The binder covers a stretch of β-strands and their bordering loops on a DUF2283 domain-containing protein from Microbacterium. This surface mixes aromatic and aliphatic side chains with glutamines and several acidic residues.

Target sequence: MRLTYDPEVDAAYMMLVDAIAPGQARHQVEVPHNDGIAGQFILDFTEEGKLLGLEILFASDTLPASVLAAAEPLQ

The binder is a nanobody (VHH), with three variable loops, CDR1 to CDR3, on a supporting framework.

Starting design: EVQLVESGGGLVQPGGSLTLSCAASGFTFSSYILAWYRQAPGKKRELVAYITTEGNTNYMKSVKGRFTISRDNAKNSVYLQMNSLRAEDTAVYYCAAINLRLRIVYWGQGTLVTVSS

Modelled complex:
């Protein structure tokens, strides 16, 4: 599992697999947003319904600073 | 060649309105999260609003209720309607196209919005 974070984008990606090929993610499920929780969570699945990863927007409002500091650069 | 081209920036008085547009080419627009960022002088760039591939939106706290992001996949365009503008909204506004799973972010060149009397 790998976490990437880009502070210019303020977005993070938790990758459950070693790599994701273009077109491999076929379905996205968005977690309903709640005003008490700043972040947006999006789950990416294969066509077969296997979870590939987790997209996190407004990441600095959502993830602990220690988690963000340990993350890899997005690019 | 990927391009994102912002337009609609300008000078406006407090309480006024502007619509920003961003025209995209060179990638599959409907597959990307579209977002607007802004950067005021001497400050870090900040995420203002985004719209997902499914059309769901979210906003930074200080612009909720005043700004509206929308997308038109047929025109490869994303928009930011800015109402009730304040001096603190003065910044260069950038559109971005984001695919986090592939580690791809495309940026536009920016359009300046100045809110001043």
């Amino acid at each position: 599992m790998r976490l990437t974070y880009d502070p210019e984008v303020d977005a993070a990606y938790m990758m459950l697999v070693d790599a994701i090929a273009p077109g491999q993610a076929r379905h996205q499920v968005e977690v309903p947003h709640n005003d008490g929780i700043a972040g947006q969570f999006i789950l990416d699945f294969t066509e077969e319904g296997k979870l590939l990863g987790l997209e996190i927007l407004f990441a600095s409002d959502t993830l602990p600073a220690s988690v963000l500091a340990a993350a890899e650069p997005l690019q | 060649e990927v391009q994102l081209v912002e337009s609609g920036g300008g000078l406006v008085q407090p309480g006024g309105s502007l619509t920003l547009s961003c025209a995209a080419s060179g990638f599959t627009f409907s597959s990307y999260i579209l977002a607007w960022y802004r950067q005021a002088p001497g400050k870090k760039r900040e995420l203002v609003a985004y719209i997902t591939t499914e059309g769901n939106t979210n906003y930074m706290k200080s612009v909720k209720g005043r700004f509206t992001i929308s997308r038109d996949n047929a025109k490869n365009s994303v928009y930011l309607q800015m109402n009730s503008l304040r001096a603190e909204d003065t910044a260069v506004y950038y559109c971005a196209a984001i695919n986090l799973r592939l580690r791809i972010v495309y940026w536009g060149q920016g359009t300046l919005v100045t809110v001043s009397s």

All structures and binding outcomes described here are computed, and none has been measured. Numbering is sequential along each chain and follows no antibody scheme. Each mutant is made from the running best, initially the starting design, and compared with it.

## Mutant 1

What happens when T52K/N56Q lengthens two polar side chains in CDR2?

Result: The mutant is less likely to bind, by the model, and is set aside. Binder Thr52 and Asn56 both hydrogen-bond to target Glu30, whereas the mutant cannot be placed reliably on the target. Lysine might seem a natural partner for glutamate, but longer side chains may fit this spot poorly.

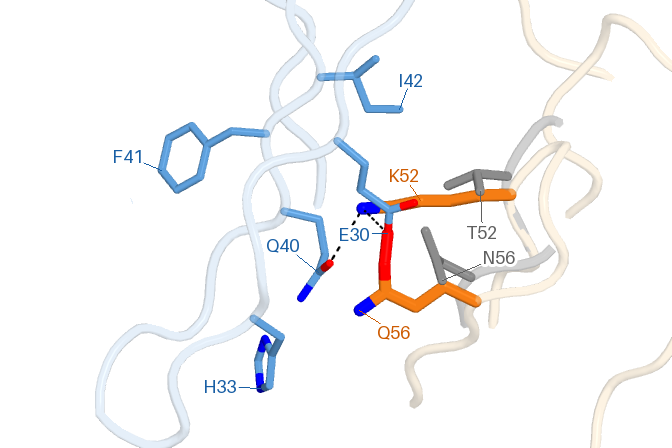
T52K/N56Q near target Glu30, Gln40 and Ile42, with old side chains gray, new ones orange and target residues blue. These views use one predicted model apiece and draw its polar contacts as dashes; the description keeps to bonds found in a majority of the models.

## Mutant 2

How does L100N/R103G, which swaps a CDR3 leucine for an amide and removes an arginine side chain, fare?

Result: It draws level in the prediction and is not kept. Binder Leu100 rests against target Ala11, Tyr13 and Glu55, while Asn100 retains Tyr13 and hydrogen-bonds to the target backbone at Ala12. Binder Gly103 gives up a salt bridge to target Glu72 and most contact with Leu74, but also removes a positive charge near target Arg2. These gains and losses may cancel.

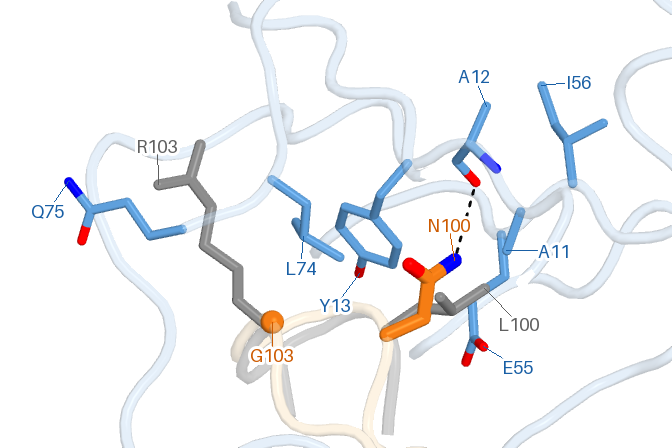
L100N/R103G beside target Ala11, Ala12, Tyr13, Glu55 and Leu74.

## Mutant 3

What follows from I33L/N58S, with one mutation in CDR1 and one in CDR2?

Result: By the score, little changes, and the starting design stays. Binder Leu33 settles against target Leu57, which Ile33 only grazes. The small Ser58 merely brushes target Phe58, where Asn58 makes firmer contact.

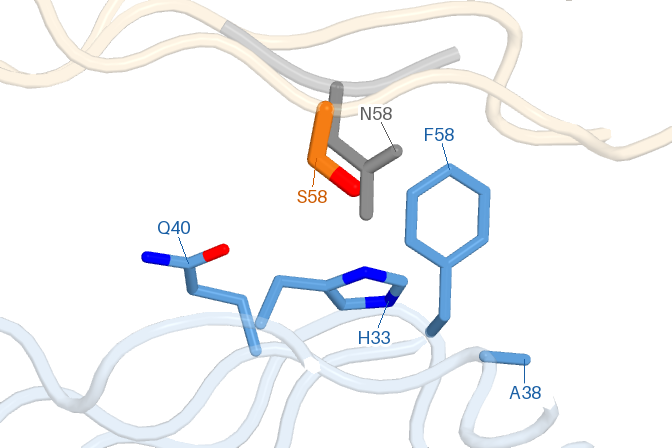
N58S with target His33, Ala38, Gln40 and Phe58.

## Mutant 4

What does an aromatic ring in CDR2, introduced by N56Y, do?

Result: The mutant performs about equally in silico and is not carried forward. Binder Tyr56 still lies against target Glu30 but lacks the asparagine's hydrogen bond, and binder Asn58 loses its packing with target Phe58. The hydrogen bond from position 56 therefore appears dispensable.

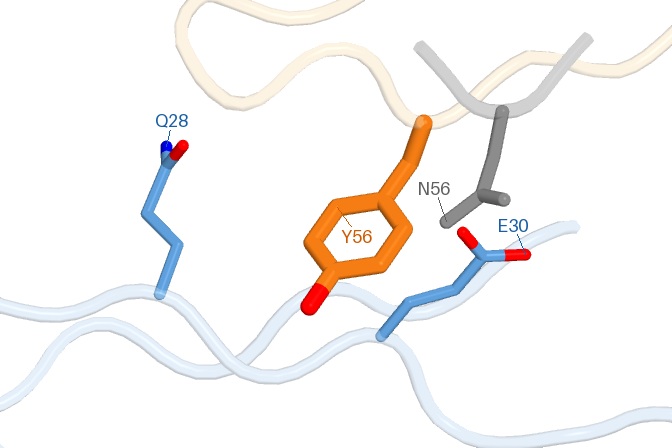
N56Y next to target Gln28 and Glu30.

## Mutant 5

How does the design respond when Y59F removes a hydroxyl group from CDR2?

Result: It is about as likely to bind, by the model, so Tyr59 stays. Either ring only skims target Phe58, which suggests that the hydroxyl contributes little to the interface.

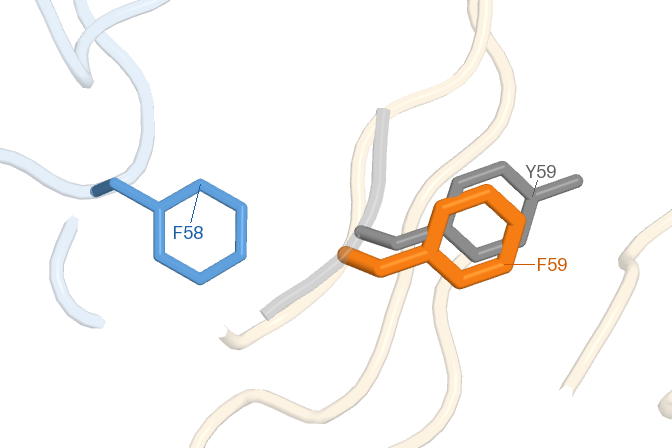
Y59F alongside target Phe58.

## Mutant 6

What if the same mutation is paired with one in CDR3, as Y59F/L102I?

Result: The prediction is again roughly a tie, and neither mutation is kept. Binder position 59 remains at the fringe of target Phe58. Binder Leu102 leans on target Pro22, but Ile102 finds no lasting partner, so that contact seems to matter little.

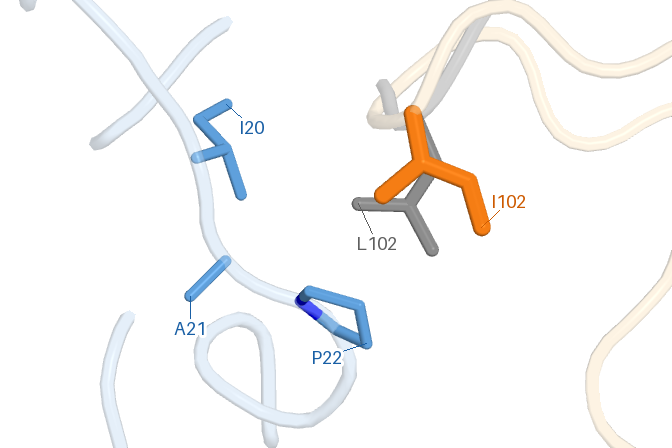
L102I near target Ile20, Ala21 and Pro22.

## Mutant 7

How do two lysines in CDR2, from T52K/N56K, compare with the original residues?

Result: This mutant underperforms in silico and is dropped. It yields no dependable binding arrangement to replace the one in which binder Thr52 and Asn56 hydrogen-bond to target Glu30. Since mutant 1 shares T52K and position 56 tolerates tyrosine, Lys52 is the likelier cause, although it is not tested alone.

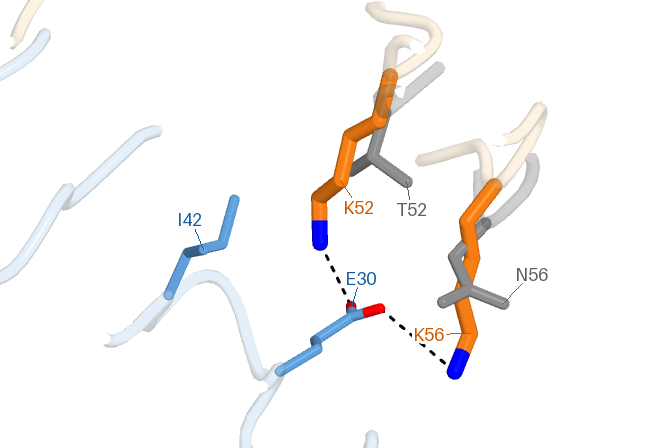
T52K/N56K with target Glu30 and Ile42.

## Mutant 8

What is the effect of T53L, which makes a polar CDR2 position hydrophobic?

Result: The two designs are comparable by the score, and Thr53 stays. Its hydrogen bond to target Gln28 gives way to a glancing contact from leucine. Water may compete for that bond, which would make it inexpensive to lose.

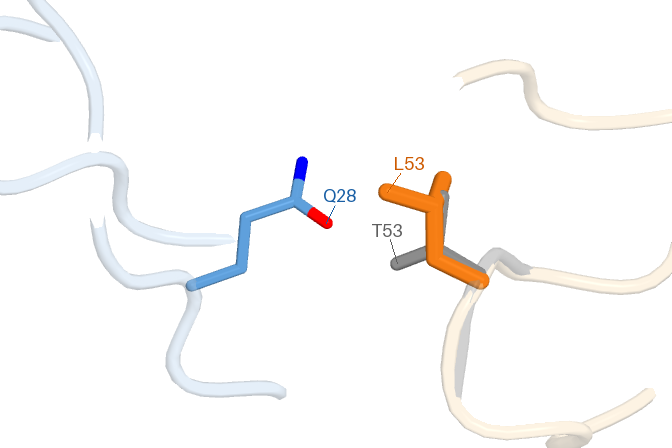
T53L beside target Gln28.

## Mutant 9

Where does I33M/E54S rank, with a flexible methionine in CDR1 and one less acid in CDR2?

Result: It finishes about even in the prediction and is not adopted. Binder Met33 reaches target Leu57 more fully than isoleucine does. Binder Ser54 hydrogen-bonds to target Glu30, which Glu54 hardly meets. The added contacts do not explain the lack of a gain.

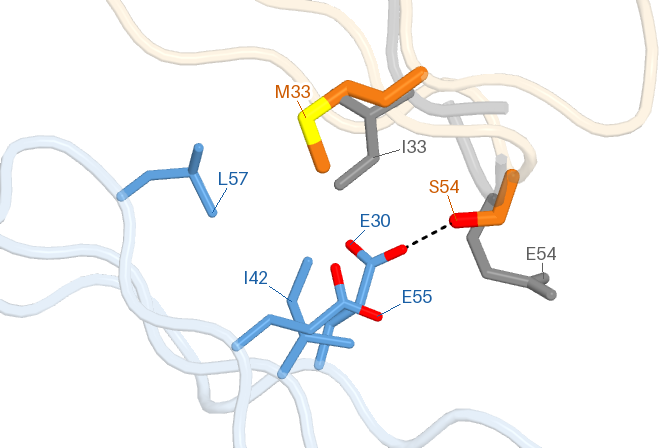
I33M/E54S among target Glu30, Ile42, Glu55 and Leu57.

## Mutant 10

What comes of N58H/R103N, which puts histidine in CDR2 and a neutral amide in CDR3?

Result: Performance in silico is essentially unchanged, so the starting design remains the running best. Binder His58 preserves the packing against target Phe58. Binder Asn103 keeps contact with target Leu74 while shedding both the Glu72 salt bridge and the like charge near Arg2. Binder Leu100 also picks up target Leu57.

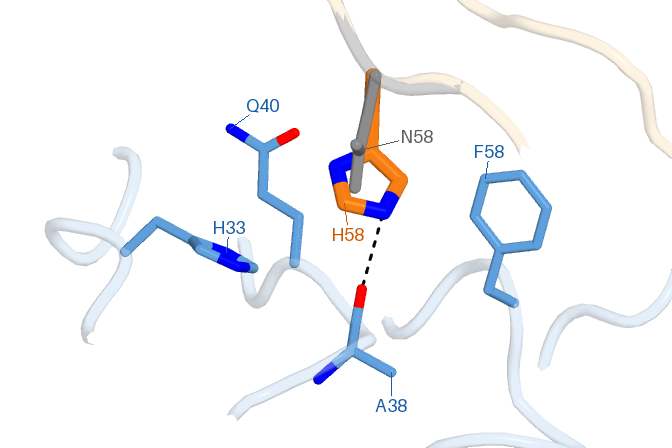
N58H near target His33, Ala38, Gln40 and Phe58.

## Mutant 11

How does E54K/R103A, reversing a CDR2 charge and trimming a CDR3 side chain, perform?

Result: It comes out ahead in the prediction and becomes the running best. Unlike Glu54, binder Lys54 lies along target Glu30 and hydrogen-bonds to the target backbone at Gln28. Binder Ala103 still meets target Leu74, without arginine's charge interactions.

A positive residue plausibly suits the surroundings of Glu30 better than another acid does. Mutants 2 and 10 remove Arg103 without a gain, which points toward Lys54, but neither mutation is isolated.

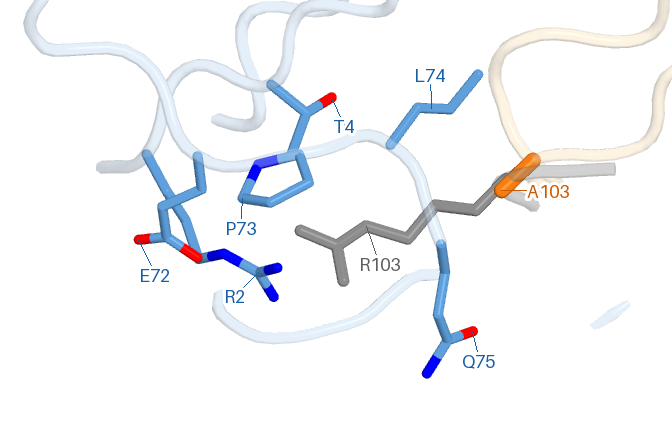
R103A with target Arg2, Glu72, Leu74 and Gln75.

## Mutant 12

What happens when L100Y/R101I changes two neighbors in CDR3?

Result: The mutant is far inferior by the score and is discarded. In the running best, binder Leu100 sits against target Ala11 and Glu55, while binder Arg101 lies on target Tyr13 and Asp44 and forms a salt bridge with Glu55. No trustworthy complex emerges for the mutant. Tyrosine may crowd its site, and isoleucine may be too short to cover arginine's.

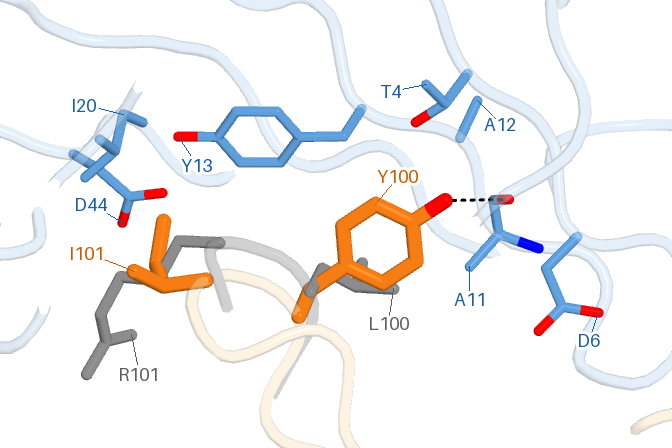
L100Y/R101I among target Ala11, Tyr13, Ile20 and Asp44.

## Mutant 13

What do aromatic residues in both CDR2 and CDR3, from K54W/L100Y, do?

Result: By the model, this mutant is much less likely to bind, and it is not kept. Binder Lys54 normally engages target Gln28 and Glu30, and Leu100 meets target Ala11 and Glu55, but the placement of their replacements is uncertain. Sharing L100Y with mutant 12 suggests limited room at position 100, though losing Lys54 may also contribute.

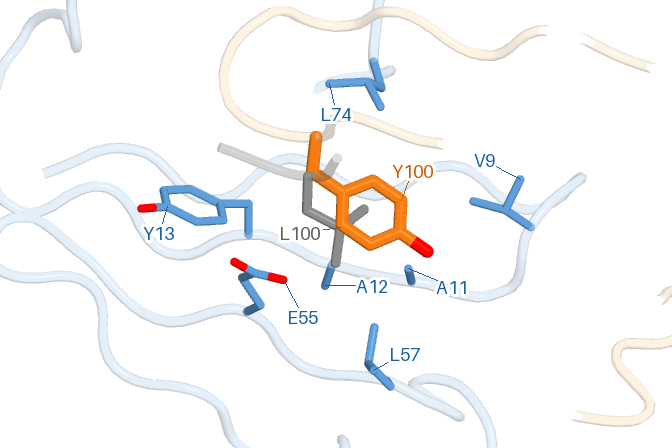
L100Y near target Ala11, Tyr13, Glu55 and Leu57.

## Mutant 14

How does I33W/A103N, with tryptophan in CDR1 and asparagine in CDR3, compare?

Result: It falls far behind in the prediction, leaving the running best in place. Before the change, binder Ile33 contacts target Leu57 and binder Ala103 contacts target Leu74. Afterward, the nanobody has no well-defined position. Asn103 is tolerated in mutant 10, so the likelier problem is tryptophan's bulk at a site that accepts leucine and methionine.

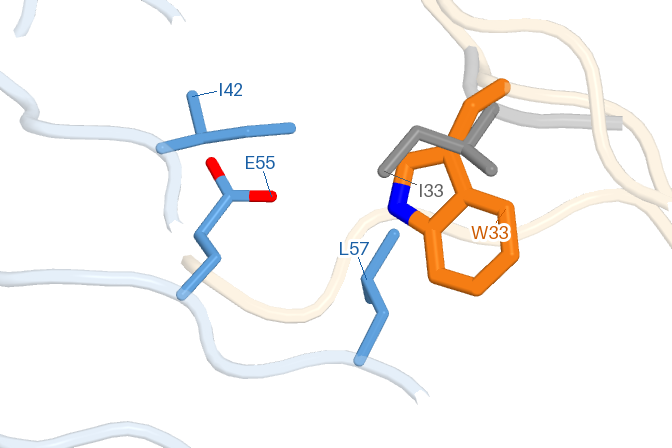
I33W beside target Ile42, Glu55 and Leu57.

## Mutant 15

What follows when N99L replaces a CDR3 amide with a hydrophobic side chain of similar size?

Result: The mutant outperforms the running best in silico and takes its place. Neither Asn99 nor Leu99 touches the target consistently, but binder Leu102 gains contact with target Ile20. Direct contacts at position 99 cannot explain the gain, and an effect on the loop's shape is one possibility.

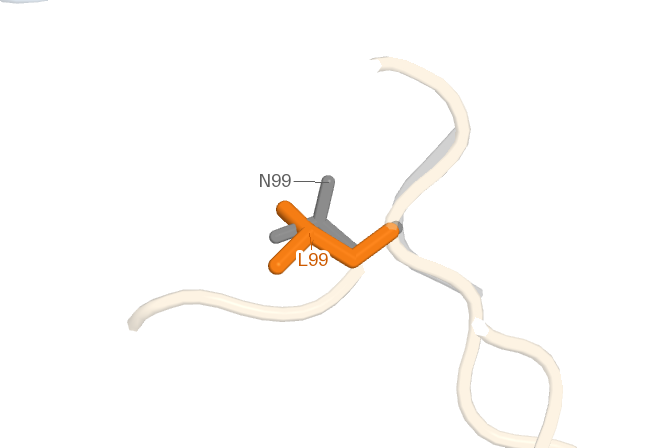
N99L, with no target residue close enough to be drawn.

## Mutant 16

What does the same exchange do in CDR2, as N58L?

Result: It is inferior by the score, so Asn58 stays. Binder Leu58 spreads across target His33, Gly39, Gln40 and Phe58, but loses asparagine's hydrogen bond to the target backbone at Ala38. Elsewhere, packing disappears between binder Arg101 and target Asp44, and between binder Leu102 and target Ile20. With serine and histidine tolerated in earlier pairs, position 58 appears to prefer a polar residue.

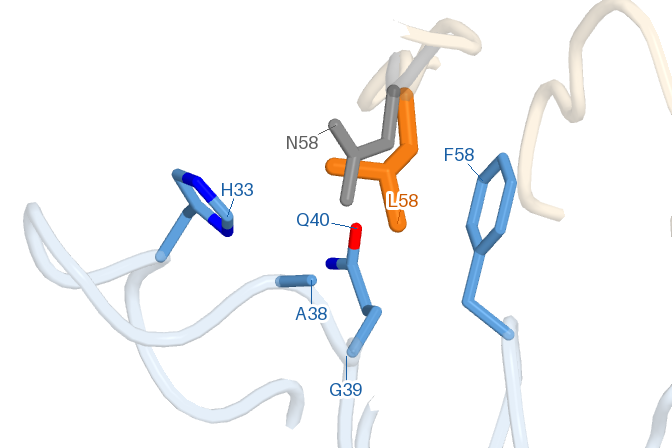
N58L among target His33, Ala38, Gly39, Gln40 and Phe58.

## Mutant 17

How does Y50L/R101W, removing an aromatic residue from CDR2 and adding one to CDR3, fare?

Result: It is more likely to bind, by the model, and both mutations are kept. Binder Leu50 loses tyrosine's hydrogen bond to target Gln40 but still nestles against Gln40, Leu57 and Phe58. Binder Trp101 gives up salt bridges to target Asp44 and Glu55, yet covers Tyr13, Ala25 and Asp44 and extends to Ile20 and Pro22.

Binder Ile33 also gains contact with target Ile42, as does binder Thr52 with target Gln40, and the Lys54 backbone hydrogen-bonds to target Glu30. Binder Asn58 loses its bond to target Ala38, and Leu102 leaves target Ile20. Broad hydrophobic coverage by tryptophan may outweigh the lost polar interactions, but the two mutations' contributions cannot be separated.

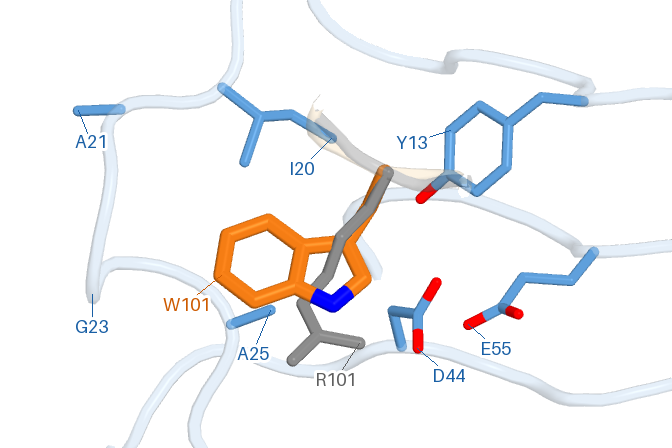
R101W with target Tyr13, Ile20, Ala25, Asp44 and Glu55.

## What the target wants

The overall best is mutant 17, which carries Y50L/E54K/N99L/R101W/R103A relative to the start. It comes out far ahead of the starting design in the prediction, and its interface is modelled with confidence.

Final design: EVQLVESGGGLVQPGGSLTLSCAASGFTFSSYILAWYRQAPGKKRELVALITTKGNTNYMKSVKGRFTISRDNAKNSVYLQMNSLRAEDTAVYYCAAILLWLAIVYWGQGTLVTVSS

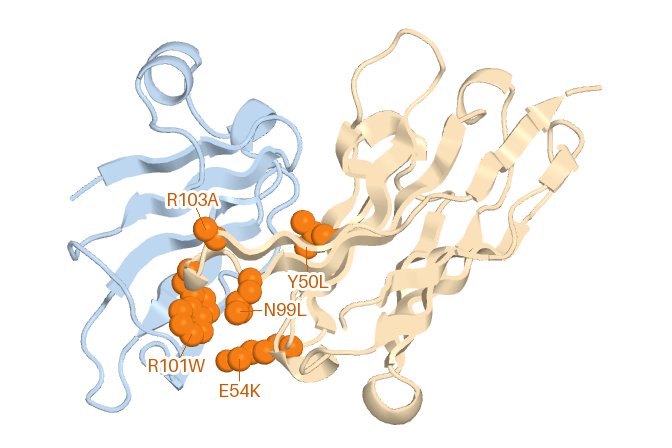
The whole final complex, with the target pale blue, the binder pale orange and side chains that differ from the start as orange spheres.

The predictions favor a largely hydrophobic center. Aliphatic side chains of moderate size at binder positions 33, 50 and 100 gather around target Leu57, while binder Leu47 and Met60 meet target Phe58. Binder Tyr37, Ile98 and Val105 surround target Val9, although these, like 47 and 60, are never varied. In CDR3, the favored design has tryptophan at 101 (tested only together with Leu50) over target Tyr13, Ile20 and Pro22, leucine at 99, and a small alanine at 103 against target Leu74.

Around target Gln28 and Glu30, the predictions favor polar partners: a compact threonine at binder position 52 and lysine at 54. Position 58 also does best when polar, and in the final design its asparagine hydrogen-bonds to target His33. Binder positions 53, 56, 59 and 102 each tolerate a substitution.

The choices to avoid are leucine at 58 and, on the evidence of paired mutations, lysine at 52, tryptophan at 33 and tyrosine at 100. On this surface, a side chain that fits the available space appears to count for more in predicted binding than an extra hydrogen bond or salt bridge.